# Side-chain substitutions in a minibinder against L-ectoine synthase

The site on bacterial L-ectoine synthase posed a problem of shape and chemistry: a helical binder had to cover β-strands bearing aliphatic and aromatic side chains, while accommodating the polar and acidic groups around them. All structures and binding effects described here were computed, and none was measured.

Target sequence: MIVRNLEECRKTDRLVKAENGNWDSTRLSLVDDGGNCSFHITRIFEGTETHIHYKHHFEAVYCIEGEGEVETLADGKIWPIKPGDIYILDQHDDHLLRAKKTLHLACVFTPGLSGKEVHREDGSYAPAE

Starting 63-residue binder: NHMSPRRRQQRRNFLRQIRFGTRIIRRQWGAAPARRFNRAFRQILRQIYGPGPDDADADDDDV

In silico complex, binder last:
């Protein structure tokens, strides 16, 4: 059994911050915890726009709190995001994520993250080694 | 079920993450957001892996 606390994890290297200041993400479980998934709580800060393209991972994202929108770059379509909404990047969707009010997102990745990935300027994570 | 042992283990791992995330959300944001997260991700679980032997038993374990 594994138990972790969000605020305790935020005081450790499980808290990863974007260099541009747009978001932070707290790695609450990683692939080393004995699974093929990882679980993260991510904050997308108010007034920001972030380019995201997970080329190597399937991601499902649940909005806990906040307000924003997702734009898919392939077709320019825009979806409002509010608490209770889930969006699924089932085709490795290249997208923009905009926060009107700071978004608190529960993110599940498959394959899971190792925690060694670096978020690149093209919106991707480098694969775990 | 007709799932391989590996696929059955992957399903169990995904369900463990759903339960793990539900408890974190319940502590930080309360029961209602946690229940909505749990329900939404169990639907994703069923879409990926199909119905499983524990679907009927899992509906309320995180509230």
């Amino acid at each position: 059994m594994i138990v972790r606390n969000l605020e305790e994890c935020r005081k450790t290297d499980r808290l990863v911050k974007a260099e541009n200041g747009n978001w932070d993400s707290t790695r609450l479980s990683l692939v080393d915890d004995g699974g093929n998934c990882s679980f993260h709580i991510t904050r997308i800060f108010e007034g920001t726009e972030t380019h995201i393209h997970y080329k190597h991972h399937f991601e499902a994202v649940y909005c806990i709190e906040g307000e924003g929108e997702v734009e898919t770059l392939a077709d320019g379509k825009i979806w409002p995001i509010k608490p209770g909404d889930i969006y699924i990047l089932d085709q490795h969707d290249d997208h923009l994520l905009r926060a009107k009010k700071t978004l608190h997102l529960a993110c599940v990745f498959t394959p899971g993250l190792s925690g060694k990935e670096v978020h690149r300027e093209d919106g991707s994570y480098a694969p775990a080694e | 079920n007709h799932m391989s042992p590996r696929r059955r283990q992957q399903r169990r791992n995904f369900l463990r993450q759903i339960r793990f995330g539900t408890r974190i959300i319940r502590r930080q944001w309360g029961a209602a957001p946690a229940r909505r997260f749990n329900r939404a991700f169990r639907q994703i679980l069923r879409q990926i892996y199909g119905p499983g032997p524990d679907d009927a038993d899992a509906d309320d374990d995180d509230v």

Two binder helices formed the modelled interface. Helix 1 ran from target Gly35 and Cys37 past Leu28 and Phe39 to Leu6 and Ile64, while helix 2 lay over target Ala60, Tyr62, Ile86 and Ile88. Each candidate was made from, and compared with, the best design up to that point, termed the parent.

## 1. I24E

I24E decreased predicted affinity. In helix 1, Ile24 had rested against target Leu28 and Phe39, whereas the glutamate candidate could not be placed reliably. The cost of burying a carboxylate among nonpolar side chains was a likely cause.

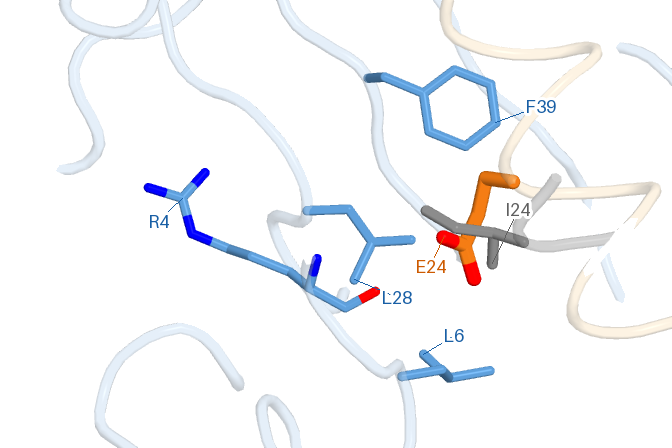
I24E near target Leu28 and Phe39, with the old side chain in gray, the new one in orange and target residues in blue. The close-ups each come from a single predicted structure, whose polar contacts are dashed; the description keeps to bonds found in a majority of the models.

## 2. W29Q + P33A

Together, W29Q + P33A were predicted to be deleterious. Trp29 of helix 1 had contacted target Leu6, Ile64 and His104 and hydrogen-bonded to Glu65; Pro33 of helix 2 had only grazed target Tyr62 and Ile64. No dependable binding mode emerged. Loss of the large indole was the more obvious suspect, but the pair did not separate the two effects.

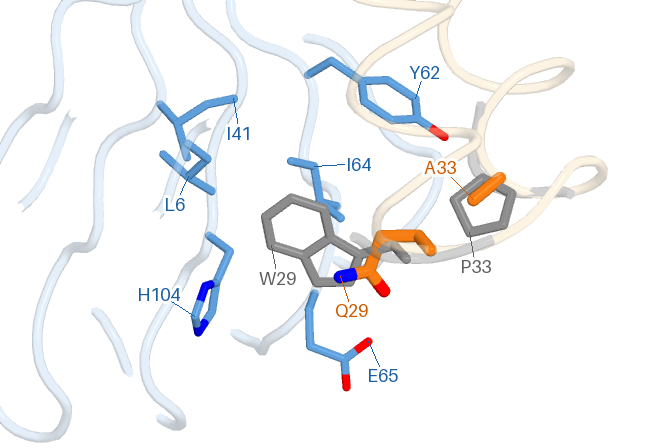
W29Q + P33A with target Leu6, Tyr62, Ile64, Glu65 and His104.

## 3. F20E

Predicted binding was weaker with F20E. The Phe20 ring on helix 1 had covered target Leu28, Ser29 and Phe39, and without it the binder's position became uncertain. Glutamate probably gave up nonpolar surface while adding a charge that was costly to strip of water.

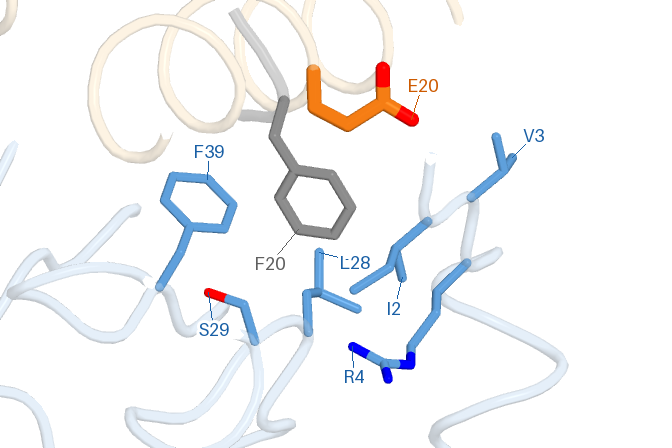
F20E beside target Ile2, Leu28, Ser29 and Phe39.

## 4. I48R

I48R produced a large increase in predicted affinity. Ile48 of helix 2 had scarcely reached target Phe58, but arginine packed against it, and binder Trp29 gained contact with target Ile41. Arginine's long chain and flat guanidinium group can lie along an aromatic ring, which may explain the gain. This candidate became the parent.

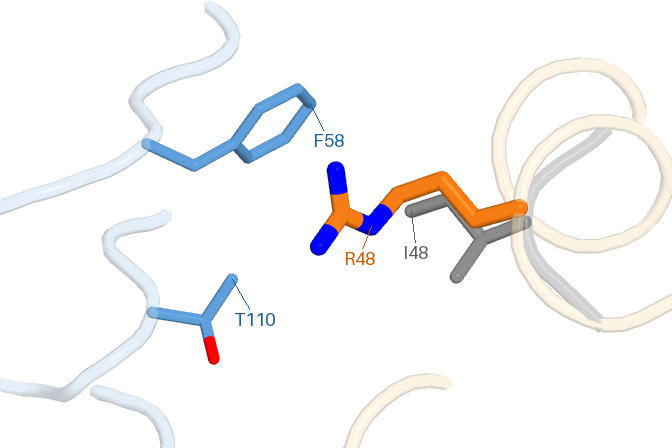
I48R with target Phe58 and Thr110.

## 5. I24T

I24T was predicted to be strongly deleterious. Threonine kept the helix 1 contacts with target Leu28 and Phe39 and added Ile41, while binder Asn13 picked up target Gly35, so the contacts alone did not explain the loss. As with glutamate, a polar group may have been poorly suited to this hydrophobic patch.

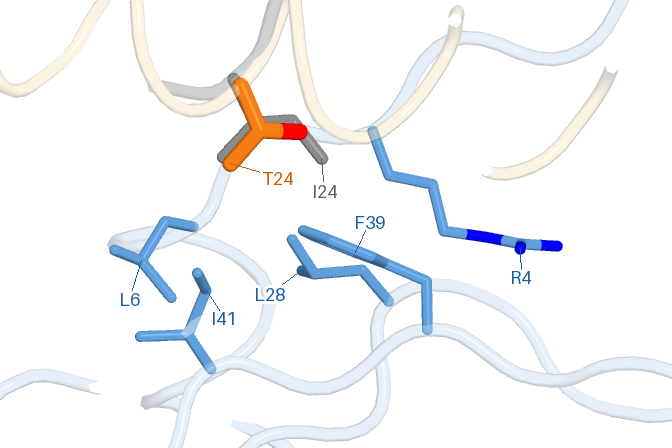
I24T among target Leu28, Phe39 and Ile41.

## 6. R36F

With R36F, predicted affinity decreased sharply. Arg36 of helix 2 had lain against target Tyr62, and the candidate gave no trustworthy complex to compare with it. Although phenylalanine can pack against tyrosine, arginine's flexibility or charge may have mattered more here.

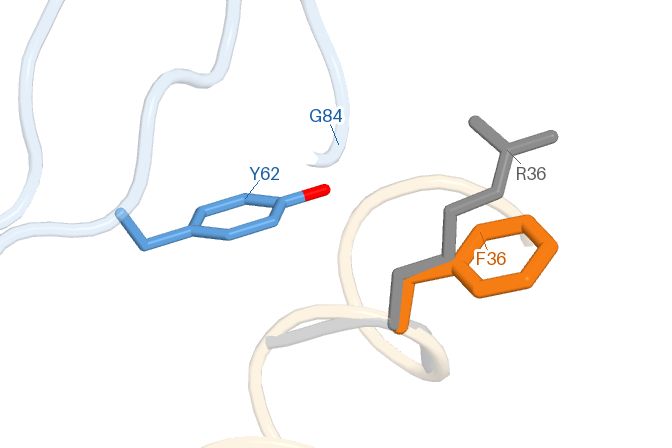
R36F, superimposed on the parent's pose, near target Tyr62 and Gly84.

## 7. Q28E + I44V

The combination Q28E + I44V was predicted to be beneficial and was carried forward. On helix 1, Glu28 retained glutamine's contact with target Leu6 but brought a like charge near target Glu7. On helix 2, Val44 touched target Phe58 and Ile88, where isoleucine had touched Ile86 and Ile88. Binder Ala40 gained contact with target Tyr62, which lost its hydrogen bond to the backbone of binder Pro33. The smaller valine may have let helix 2 settle differently, although neither substitution was tested alone.

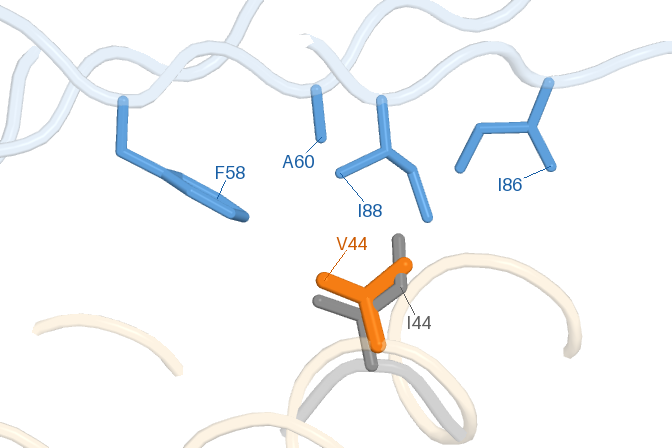
I44V with target Phe58, Ala60, Ile86 and Ile88.

## 8. Q17A + I24F

Predicted binding was much weaker for Q17A + I24F, both in helix 1, and the binder's placement was unreliable. Alanine removed the Gln17 side chain, which had hydrogen-bonded to target Ser29 and touched Cys37. Phenylalanine may have crowded target Leu28 and Phe39, where binder Ile24 had fitted. Either change could have been responsible.

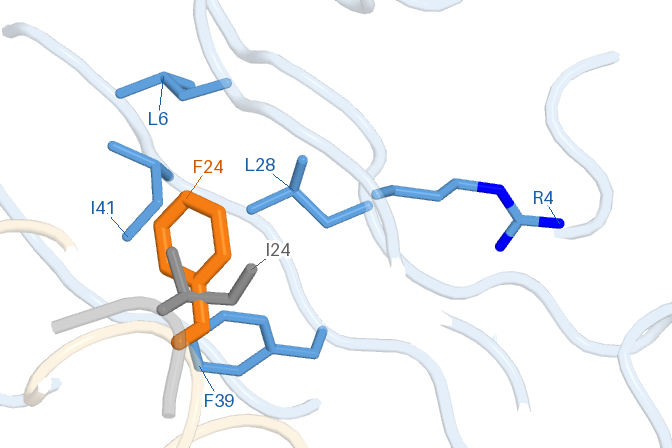
I24F beside target Leu28, Phe39 and Ile41.

## 9. Q10A + E28Q

Q10A + E28Q was predicted to be neutral, and the parent was kept. In helix 1, Ala10 lost glutamine's marginal contact with target Asn36, while Gln28 still touched target Leu6 without placing a charge near Glu7. Binder Asn13 exchanged a hydrogen bond to target Asn36 for contact with Gly35. Unless opposing effects cancelled, this reversal pointed to I44V as the likelier source of the gain in candidate 7.

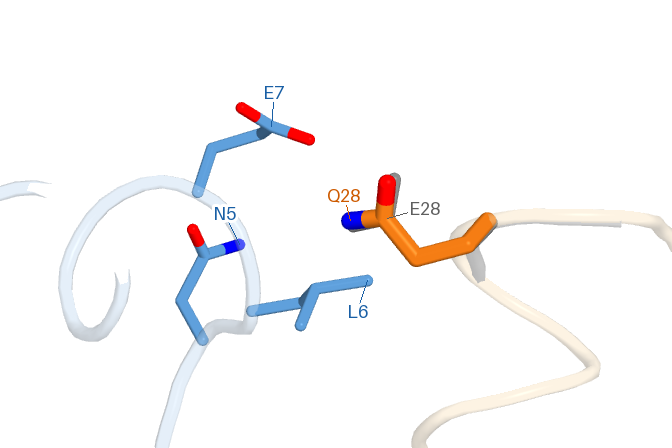
E28Q near target Asn5, Leu6 and Glu7.

## 10. I25F

A large decrease in predicted affinity followed I25F. Ile25 of helix 1 had packed against target Ile64, but no convincing arrangement was obtained with phenylalanine. Because both residues are hydrophobic, the bulk and rigidity of the ring were the probable difficulty.

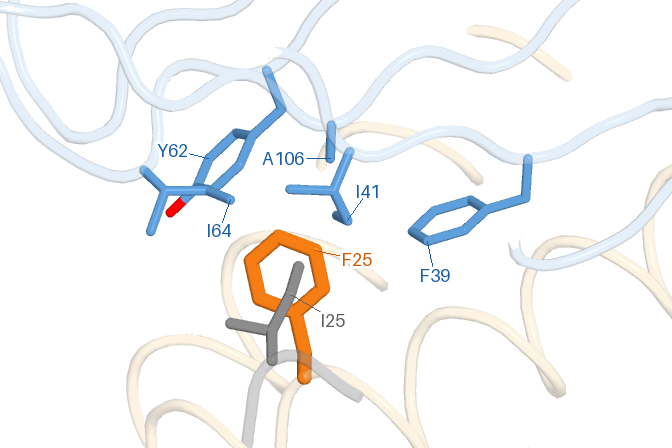
I25F among target Phe39, Ile41, Tyr62, Ile64 and Ala106.

## 11. F41Y

F41Y was predicted to be harmful. On helix 2, tyrosine preserved phenylalanine's contacts with target Ala60, Tyr62, Ile86 and Val108, and added hydrogen bonds to the backbone of target Ala60 and Ala106. Those bonds apparently did not repay the cost of desolvating a hydroxyl and fitting it into a largely nonpolar space.

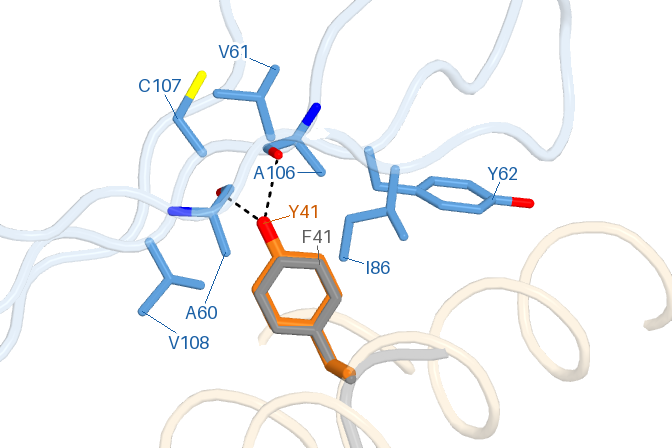
F41Y with target Ala60, Tyr62, Ile86, Ala106 and Val108.

## 12. Q17M + W29Q

Q17M + W29Q made predicted binding far weaker and left the binding mode unresolved. On helix 1, methionine lacked the amide through which Gln17 had bonded to target Ser29. Glutamine was probably too small to replace binder Trp29 across target Leu6, Ile41, Ile64 and His104. Their separate contributions could not be assigned.

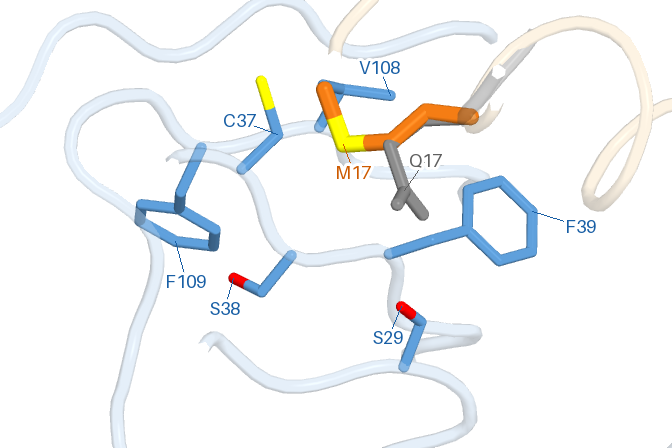
Q17M, overlaid on the parent's pose, near target Ser29, Cys37 and Phe39.

## 13. A58D

Predicted affinity was essentially unchanged by A58D, which was not retained. This position lay in the binder's acidic C-terminal loop, where neither alanine nor aspartate made persistent contact with the target. The added charge presumably remained in solvent.

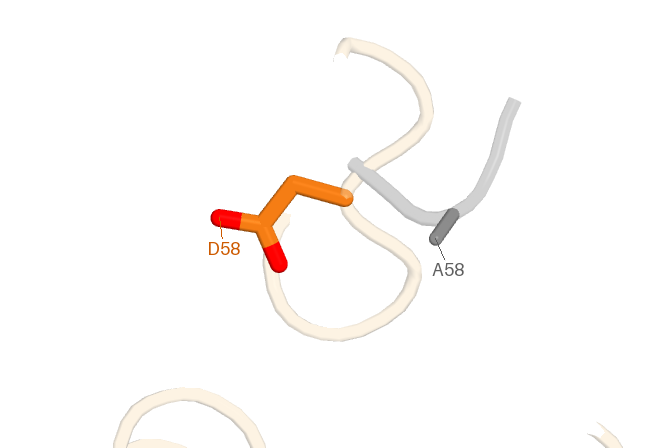
A58D, with no target residue close enough to be drawn.

## 14. W29Q

On its own, W29Q was predicted to be very harmful. The parent's tryptophan had joined helix 1 to target Leu6, Ile41, Ile64 and His104 and hydrogen-bonded to Glu65; the candidate could not be positioned with confidence. Glutamine can also donate a hydrogen bond, so the broad indole surface was probably the missing feature. This substitution could have sufficed for the losses in candidates 2 and 12.

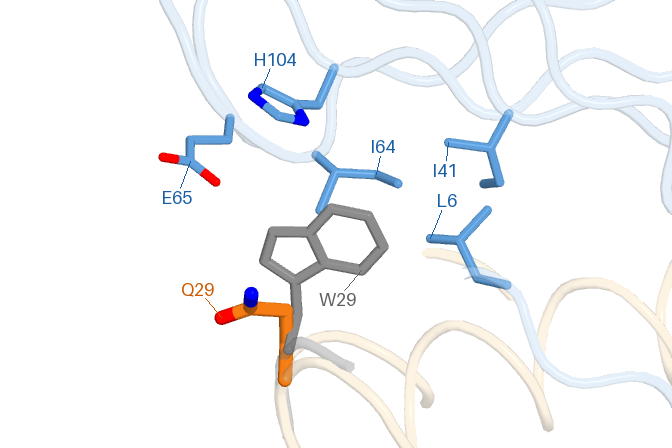
W29Q, placed on the parent's pose, with target Leu6, Ile41, Ile64, Glu65 and His104.

## 15. V44N

V44N greatly decreased predicted affinity. On helix 2, asparagine touched target Ile86 and Ile88 in place of valine's Phe58 and Ile88. Binder Phe14 lost target Cys37, and binder Asn13 moved its hydrogen bond from target Asn36 to the Gly35 backbone. Isoleucine had contacted the same pair as asparagine, which suggested that the amide's polarity was the main liability.

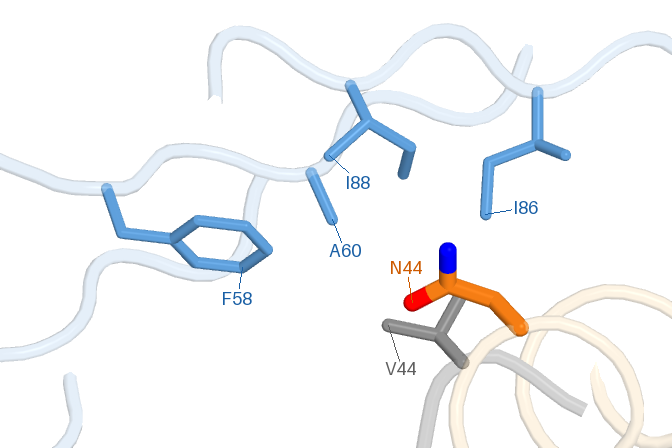
V44N among target Phe58, Ala60, Ile86 and Ile88.

## 16. F41M

Predicted binding was stronger with F41M, and this candidate became the parent. Methionine kept the helix 2 contacts with target Ala60, Ile86 and Val108 but not Tyr62, and binder Phe14 gained target Thr110. Taken with F41Y, the result suggested that a flexible nonpolar chain fitted this space better than either ring.

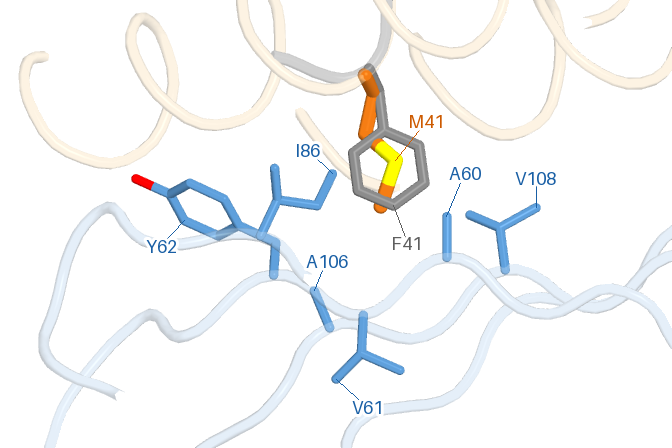
F41M with target Ala60, Tyr62, Ile86 and Val108.

## 17. A40I + R48L

The helix 2 pair A40I + R48L was predicted to be deleterious. Ile40 added target Ile86 to alanine's contact with Tyr62, and binder Leu48 still touched target Phe58. Binder Pro33 regained its backbone hydrogen bond to target Tyr62, while binder Phe14 and Met41 lost target Phe58 and Ile86, respectively. Added bulk at position 40 or the loss of arginine could each have been responsible.

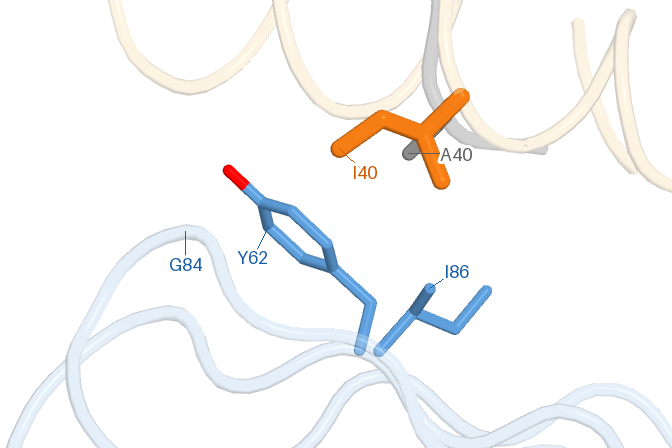
A40I near target Tyr62, Gly84 and Ile86.

## 18. F14Y

F14Y was predicted to be harmless but offered no gain, so the parent stood. On helix 1, tyrosine kept phenylalanine's contacts with target Cys37 and Val108 but lost Phe58 and Thr110, and binder Met41 lost target Ile86. These contacts seemed dispensable, making the similar losses in candidate 17 an unlikely explanation for that result.

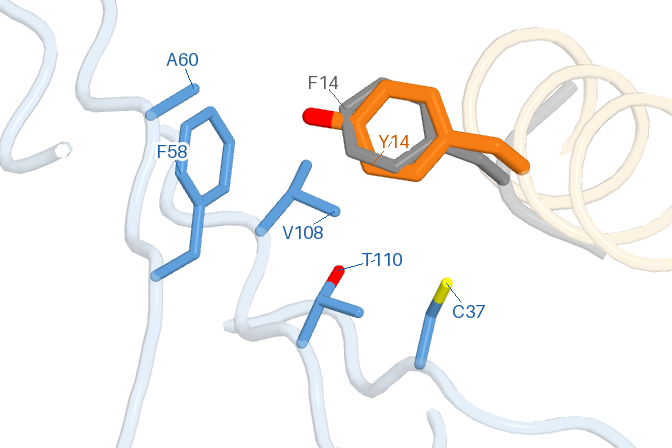
F14Y with target Cys37, Phe58, Val108 and Thr110.

## The final design and the target's preferences

Candidate 16, carrying Q28E + F41M + I44V + I48R, ranked best overall. Its predicted binding was far stronger than that of the starting design, and its interface was modelled with confidence.

Final sequence: NHMSPRRRQQRRNFLRQIRFGTRIIRREWGAAPARRFNRAMRQVLRQRYGPGPDDADADDDDV

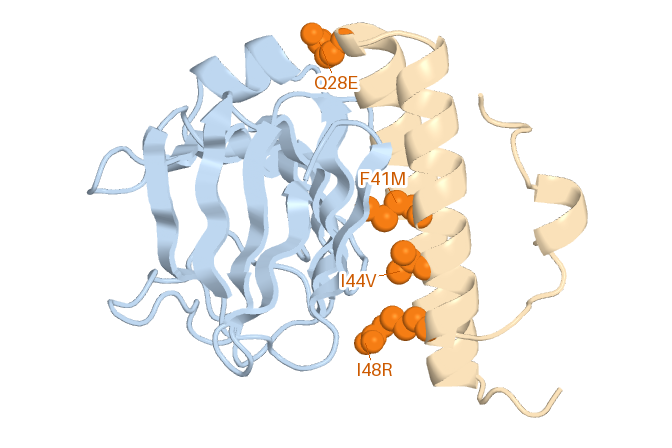
The final complex, with the target in pale blue, the binder in pale orange and side chains that differ from the start as orange spheres.

On helix 1, the predictions favored a closely fitted hydrophobic face: binder Phe20 and Ile24 over target Leu28 and Phe39, binder Ile25 against target Ile64, and binder Trp29 spanning target Leu6, Ile41, Ile64 and His104. Binder Asn13 and Gln17 supplied hydrogen bonds to target Asn36 and Ser29, though their value was never isolated. Binder position 14 accepted phenylalanine or tyrosine, and position 28 appeared to accept glutamine or glutamate.

On helix 2, they favored flexible methionine at position 41, a small nonpolar residue such as valine at 44, and arginine at 48 reaching target Phe58. Arginine was also preferred to phenylalanine at binder position 36. Binder Phe37 covered target Phe39, Tyr62 and Ala106 but was never varied.

The predictions disfavored charged or polar replacements at binder positions 20, 24, 29 and 44, an aromatic ring at 25 and a ring hydroxyl at 41. Additional contacts or hydrogen bonds did not by themselves increase predicted affinity; matching each side chain's size and polarity to its patch of the target was the better guide.